# Fitting a nanobody to a globin-sensor domain

How do you grip a helical surface where greasy side chains lie among glutamates, histidines and threonines? Covering the nonpolar parts is favourable, but polar groups buried along with them need partners to replace the water they lose. This is the problem posed by our target, a globin-sensor domain-containing protein from Bdelloidea.

Target sequence: MANHIEKRLLNTNVRYRFDYIAKFLNFTVDDIAVLNNFAKIAHPHIQTLVEVIYHKLFEYDITKEYFIKQNFVFKGVKTTDNNQLTLQSEQMLFRIDSIRKYLYRILRQHIWNDAFLQYLSTIGKMHTNLAGAHSIDIDYIHINAMLGYLQHTFIEIILSSEELDDAMKKTTLLALNKLFWIQNDFFSMHYIVTPHDGN

Starting nanobody: QVQLVESGGGLVQAGGSLRLSCTASGRGSSIASMAWFRQAPGKEREFLATVLWSTGKAYYMDSVKGRFTISRDKGKNTVYLQMDSLKPEDTAVYYCTARDDDDDTKKYWGQGTQVTVSS

Modelled complex:
């Protein structure tokens, strides 16, 4: 006898959607605890890795344009003239700080309560045109590439760590994989419109 | 609180090589990563490469990948930048940076060393 999943709630209720995906992946409090331990190992590297990613994005015209031309409505971010210079000092620092906080928080969050799930959904939505003036409106291909690169980088940190024995490396890699597929869903859910919803 | 001192800059002919060094000193700070930037006259500061201190893993921008190699010696608190196949376009002031292990908002900068590549 198959467990019932209400299709409408998957697309309208963040907690319901997450509970389904977490159960499917067997993402549990044990995975969260393993990630919280890894957060301590990753923390000193996160700022550096985010900076590397953003510098790489500035090497390509197609991705650099999102940061120069987008009008952001974040507190403390200027959207004024002189964007070529100011964007690389002020807006870039703001974005690096924001993604650094996000990455550290998904690793260190002890309790995945409704407020945290809404935070993750809001982060995903802000990368589409669905958030209006708050959005960056980045094509999903770039989000997918960035998530893949971040996961790859964390995999390298885990494998190179002298603080984790082989058993803990394996456990951490498995938890990290589940985490990043969950994060991928929080982004992709705002790009994908099912015909049933009629958005 | 951390002081960074670059060395190894100078004048070199195109096609040549230079090795930059940067030594970190100061009170009680642990290093999470060290990096190299450069700034040519009239241009924005350019990130080149970084190395994670604990693992030695290096990351490079495409503009220097294959020609430049970043490495570190933990015992000497020193990061190196080996620059091969130098071009006139590599002429810049090269800056060393370090990121604090305990406070990831702290980033230290050296005073820079001039590299000039003649044609």

All structures and binding outcomes here are computed, not measured. Each candidate is compared with the working design, the best so far. Swaps are always in the binder, and the residues they touch are the target's. Numbering runs sequentially along each chain, not by an antibody scheme.

## Candidate 1

Q: In the binder's CDR3 loop, Arg99 rests against target Gln47 and forms a salt bridge with Glu51. Does swapping arginine 99 to serine weaken binding, as a colleague thinks?

A: Yes, predicted binding is far poorer. No reliable bound arrangement emerges, perhaps because serine is too short to reach either partner.

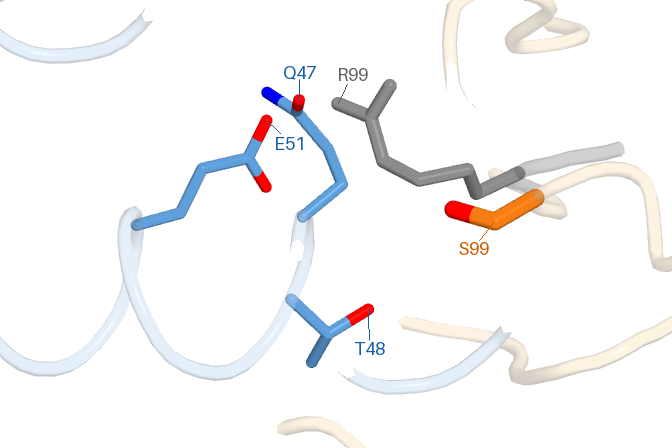
Arginine 99 to serine, with the old side chain gray, the new one orange, and target Gln47, Thr48 and Glu51 blue. These views use one predicted model apiece and draw its polar contacts as dashes; some don't hold up in repeat predictions, and the text doesn't count them.

## Candidate 2

Q: How would you rate leucine 52 to asparagine, arginine 99 to threonine and lysine 107 to tyrosine? Leu52 in CDR2 touches target His45, Thr48 and Leu49, while both CDR3 residues pair with Glu51.

A: Very harmful, the prediction says. The binder cannot be placed with confidence, plausibly because it loses a nonpolar contact and its salt bridges to Glu51 together.

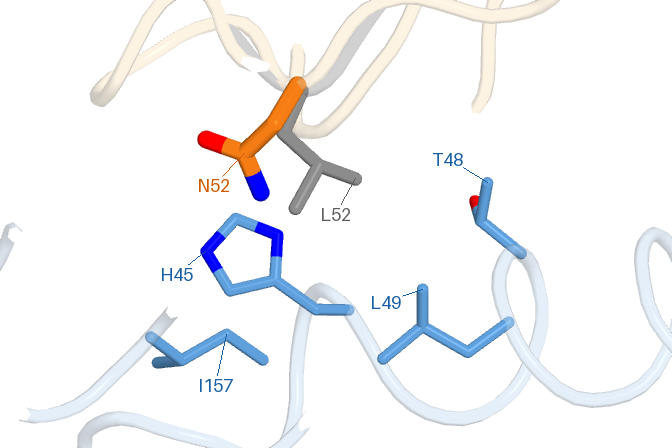
Leucine 52 to asparagine, overlaid on the earlier pose near target His45, Thr48, Leu49 and Ile157.

## Candidate 3

Q: Do alanine 32 to tryptophan, leucine 52 to tyrosine and aspartate 101 to phenylalanine favour binding or disfavour it? Ala32 in CDR1 and Asp101 in CDR3 touch target Pro44, beside Leu52's partner His45.

A: They are predicted to disfavour it heavily. No dependable contacts can be read, but the new rings may crowd this stretch of helix.

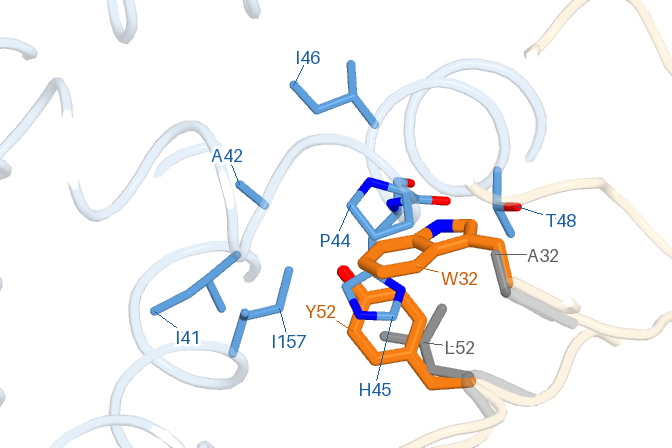
Leucine 52 to tyrosine and alanine 32 to tryptophan, overlaid on the earlier pose near target Pro44, His45 and Thr48.

## Candidate 4

Q: Briefly, how do leucine 52 to methionine, serine 54 to arginine and lysine 107 to asparagine change binding? In CDR2, Leu52 leans on target His45 and Ser54 hydrogen-bonds to it, while Lys107 pairs with Glu51.

A: They sharply erode predicted binding, leaving the placement uncertain. Longer side chains near His45 or the missing salt bridge could be responsible.

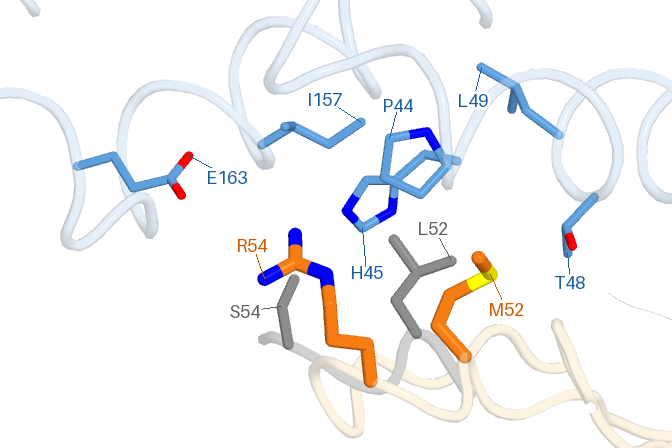
Leucine 52 to methionine and serine 54 to arginine, near target His45, Thr48, Ile157 and Glu163.

## Candidate 5

Q: Binder Ser33 hydrogen-bonds to target Thr48, Tyr59 in CDR2 covers Leu49 and Val52 while bonding to Glu156, and Arg99 pairs with Glu51. My colleague expects poorer binding from serine 33 to glycine, tyrosine 59 to asparagine and arginine 99 to threonine. Do you?

A: Yes, computed binding is much poorer, with no convincing complex. Every swap shortens a contacting side chain, probably leaving gaps.

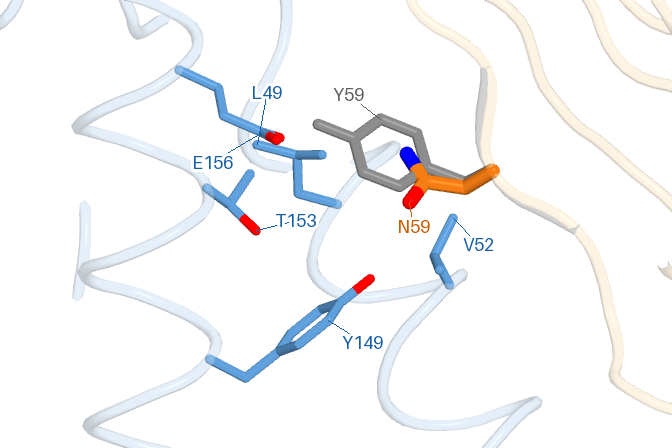
Tyrosine 59 to asparagine, overlaid on the earlier pose near target Leu49, Val52 and Glu156.

## Candidate 6

Q: How do threonine 50 to arginine, serine 54 to asparagine and tyrosine 59 to lysine rate? These CDR2 positions meet target Thr48, His45 and the Leu49, Val52 and Glu156 patch, respectively.

A: Severely harmful, by prediction. No clear binding geometry appears, and burying new positive charges near nonpolar residues is a likely cost.

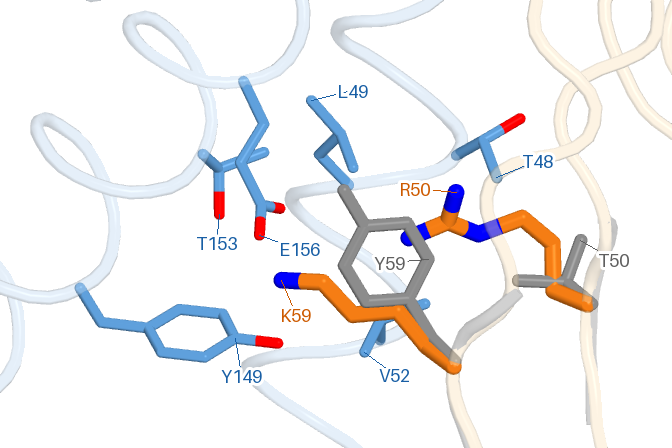
Tyrosine 59 to lysine and threonine 50 to arginine, overlaid on the earlier pose near target Thr48, Leu49, Val52 and Glu156.

## Candidate 7

Q: Ser33 in CDR1 sits against target Thr48 and hydrogen-bonds to it. Does serine 33 to glycine, alone, favour binding or disfavour it?

A: It strongly disfavours predicted binding, and the binder has no settled position. Glycine removes the hydroxyl and may also loosen the loop.

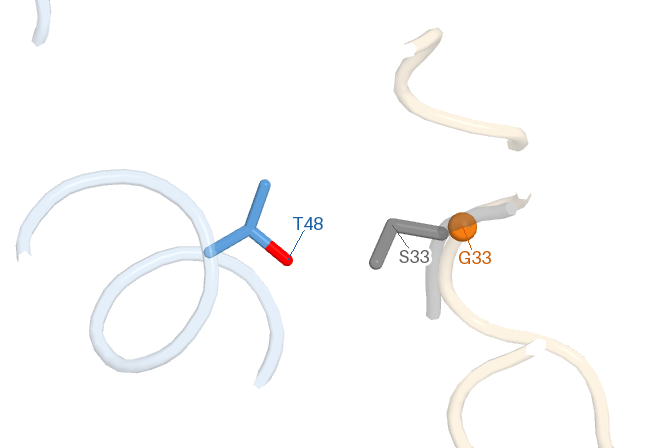
Serine 33 to glycine, beside target Thr48.

## Candidate 8

Q: What do leucine 52 to arginine, tyrosine 59 to arginine and aspartate 104 to asparagine do to binding? Leu52 and Tyr59 share target Leu49, and Asp104 in CDR3 forms a salt bridge with target Arg100.

A: They greatly erode modelled binding, and no trustworthy complex results. Charged groups again seem ill suited to the nonpolar patch, though the lost salt bridge may contribute.

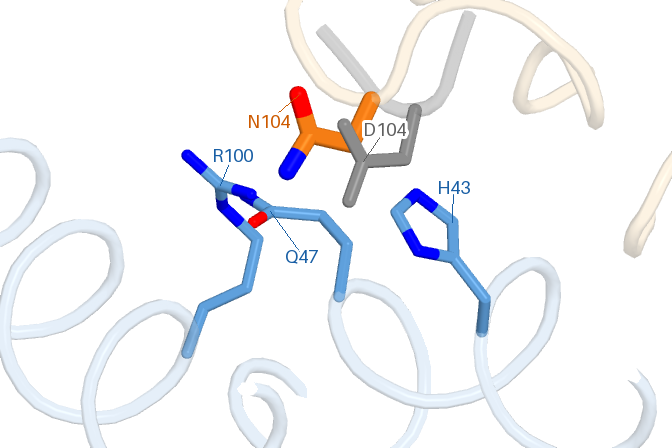
Aspartate 104 to asparagine, overlaid on the earlier pose near target His43, Gln47 and Arg100.

## Candidate 9

Q: Lys57 in CDR2 lies against target Glu156 and forms a salt bridge with it. Does lysine 57 to valine weaken binding, as my colleague suspects?

A: No, predicted binding is stronger, and this becomes the working design. Val57 still touches Glu156, while binder Leu52 gains target Ile157 and binder Asp101 leaves Pro44. An exposed salt bridge may be worth less here than a compact nonpolar side chain.

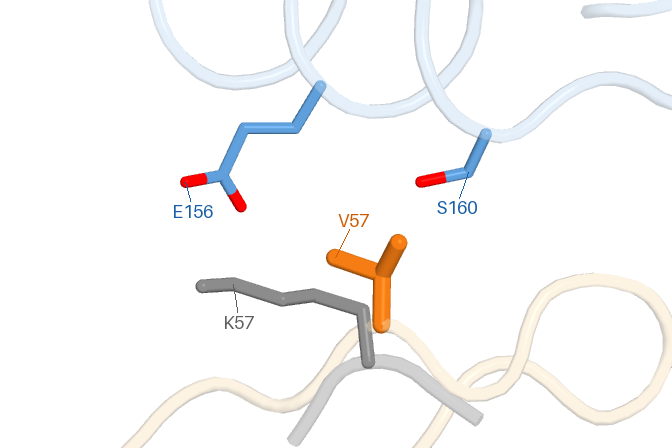
Lysine 57 to valine, near target Glu156 and Ser160.

## Candidate 10

Q: How would you rate alanine 32 to leucine, leucine 52 to methionine and lysine 107 to serine? Ala32 touches target Pro44, Leu52 meets His45, Thr48 and Ile157, and Lys107 pairs with Glu51.

A: Very harmful in the computation, with no reliable placement. Candidate 4 also installs Met52 and removes Lys107, casting suspicion on both changes without separating them.

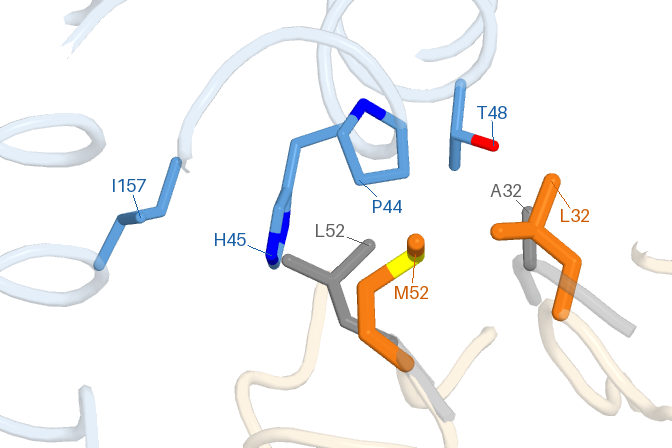
Leucine 52 to methionine and alanine 32 to leucine, near target Pro44, His45, Thr48 and Ile157.

## Candidate 11

Q: Binder Asp104 touches target Gln47 and pairs with target Arg100. Does aspartate 104 to leucine favour binding or disfavour it?

A: It disfavours predicted binding. Leu104 moves to target His43 and Pro44, and binder Arg99 gains a hydrogen bond to Thr48, but these apparently fail to repay the lost salt bridge.

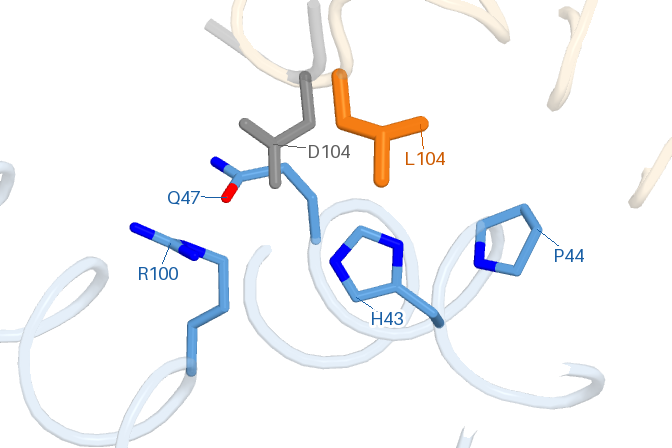
Aspartate 104 to leucine, near target His43, Pro44, Gln47 and Arg100.

## Candidate 12

Q: How do serine 33 to aspartate, arginine 99 to tyrosine and aspartate 104 to leucine change binding? The old residues bond to target Thr48, Glu51 and Arg100, respectively.

A: They boost predicted binding, and all three join Val57 in the working design. Asp33 hydrogen-bonds to target His45 and Thr48, Tyr99 touches Gln47 and hydrogen-bonds to Glu51, and Leu104 covers His43 and Pro44. Binder Tyr59 regains its bond to Glu156. Since Leu104 alone is unfavourable, the gain probably depends on Asp33, Tyr99 or both.

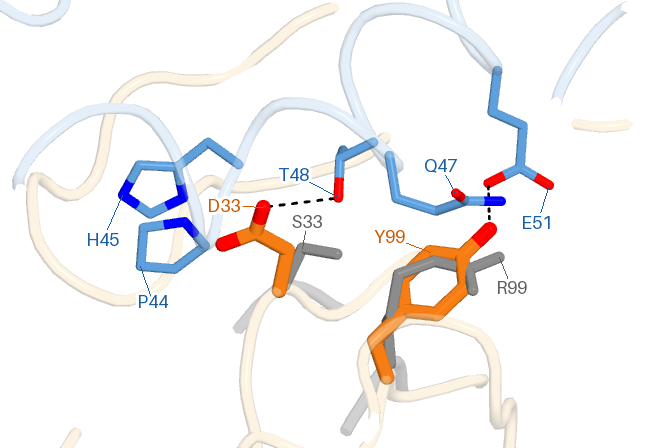
Arginine 99 to tyrosine and serine 33 to aspartate, near target His45, Gln47, Thr48 and Glu51.

## Candidate 13

Q: In CDR2, Thr55 touches target Ser160 and Ala58 has no lasting partner, while CDR3's Leu104 covers His43 and Pro44. Do threonine 55 to valine, alanine 58 to threonine and leucine 104 to proline weaken binding, as my colleague believes?

A: No, predicted binding is comparable, and the working design stays. Val55 adds target Ser161, Thr58 remains unengaged, Pro104 only grazes Gln47 and Arg100, and binder Met61 loses Lys56. Small gains and losses may cancel.

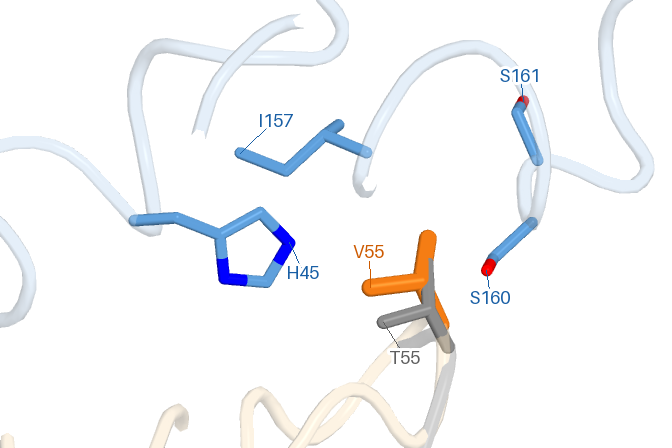
Threonine 55 to valine, near target His45, Ile157, Ser160 and Ser161.

## Candidate 14

Q: Thr50 in CDR2 rests on target Thr48. How does threonine 50 to isoleucine rate?

A: Very harmful, according to the prediction. Ile50 still touches Thr48 and binder Leu104 gains Gln47, so the contacts do not explain the drop. The position may need threonine's smaller size or its hydroxyl.

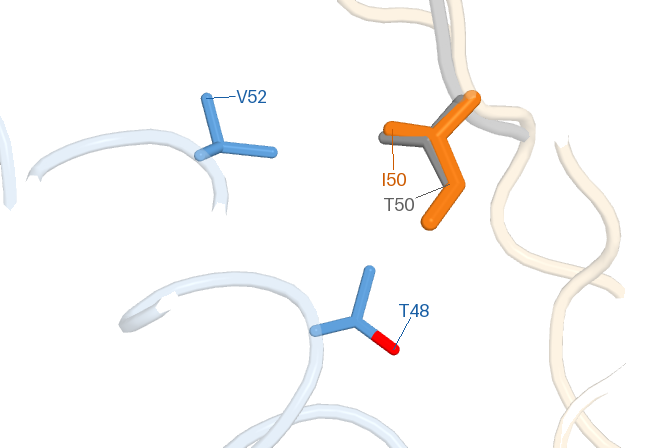
Threonine 50 to isoleucine, near target Thr48 and Val52.

## Candidate 15

Q: Do serine 54 to asparagine, threonine 55 to valine and valine 57 to isoleucine favour binding or disfavour it? Ser54 hydrogen-bonds to target His45, Thr55 touches Ser160, and Val57 touches Glu156.

A: They favour predicted binding, and all enter the working design. Asn54 touches His45 without the hydrogen bond, Val55 keeps Ser160, and Ile57 spans Glu156, Ile157 and Ser160, although binder Met61 loses Lys56. Broader nonpolar coverage may explain the gain, but no swap is tested alone.

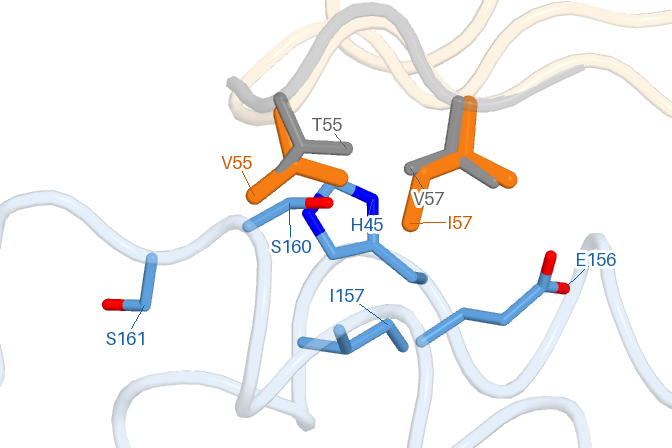
Valine 57 to isoleucine and threonine 55 to valine, near target Glu156, Ile157 and Ser160.

## Candidate 16

Q: What do aspartate 33 to serine, tyrosine 59 to aspartate and tyrosine 99 to arginine do to binding? Asp33 bonds to target His45 and Thr48, Tyr99 to Glu51, and Tyr59 to Glu156 while covering Leu49, Val52 and Thr153.

A: They erode predicted binding drastically, leaving no credible arrangement. Ser33 and Arg99 are tolerated in earlier designs, so suspicion falls on Asp59, which removes a ring and puts negative charge near Glu156.

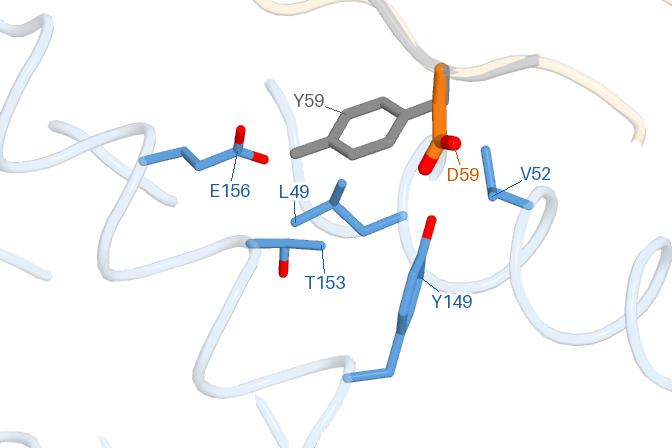
Tyrosine 59 to aspartate, overlaid on the earlier pose near target Leu49, Val52, Thr153 and Glu156.

## Candidate 17

Q: Binder Ala58 has no steady partner, Tyr99 meets target Gln47 and Glu51, and Leu104 covers His43 and Pro44. My colleague expects poorer binding from alanine 58 to threonine, tyrosine 99 to arginine and leucine 104 to proline. Do you agree?

A: Yes, predicted binding is poorer. Arg99 bonds to Thr48 and Glu51, it and Pro104 touch Gln47, and Thr58 stays unengaged. Binder Ala32 gains Pro44, but Asp33 loses His45 and Leu52 loses Leu49. Candidate 13 tolerates Thr58 and Pro104, which suggests, without proving, that tyrosine suits position 99 better here.

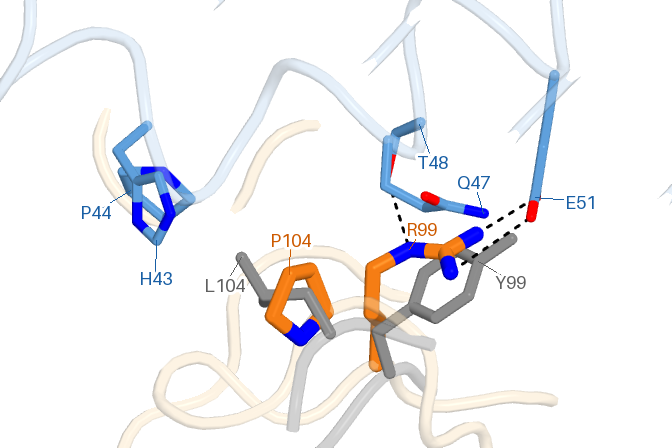
Tyrosine 99 to arginine and leucine 104 to proline, near target His43, Pro44, Gln47, Thr48 and Glu51.

## What this target wants

Candidate 15 is the best overall, with a confidently modelled interface and far better predicted binding than the start. It carries the new residues Asp33, Asn54, Val55, Ile57, Tyr99 and Leu104.

Final sequence: QVQLVESGGGLVQAGGSLRLSCTASGRGSSIADMAWFRQAPGKEREFLATVLWNVGIAYYMDSVKGRFTISRDKGKNTVYLQMDSLKPEDTAVYYCTAYDDDDLTKKYWGQGTQVTVSS

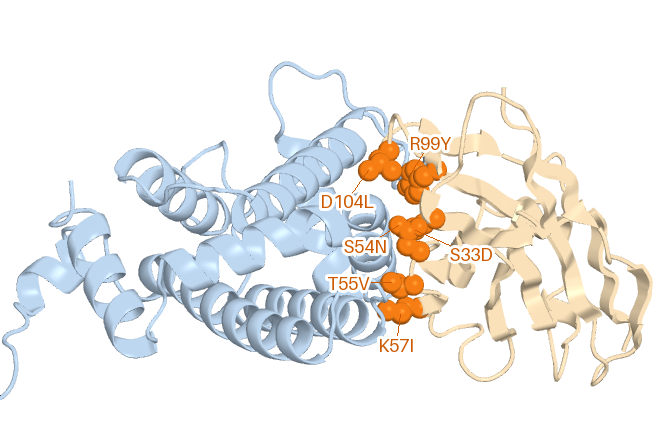
The final complex, with the target pale blue, the binder pale orange and side chains that differ from the start as orange spheres.

The predictions favour nonpolar coverage from CDR2: binder Leu52 and Tyr59 over target Leu49 and its neighbours, and Val55 and Ile57 along the helix bearing Glu156, Ile157 and Ser160. Around this they favour polar partners, with binder Asp33 meeting target His45 and Thr48, and Tyr99 and Lys107 meeting Glu51. Most of these preferences rest on grouped swaps, and Leu104 is carried forward only alongside Asp33 and Tyr99.

The predictions argue most directly against glycine at binder position 33, isoleucine at 50 and serine at 99. Every candidate replacing Leu52, Tyr59 or Lys107 also fares far worse, so those side chains are best left in place.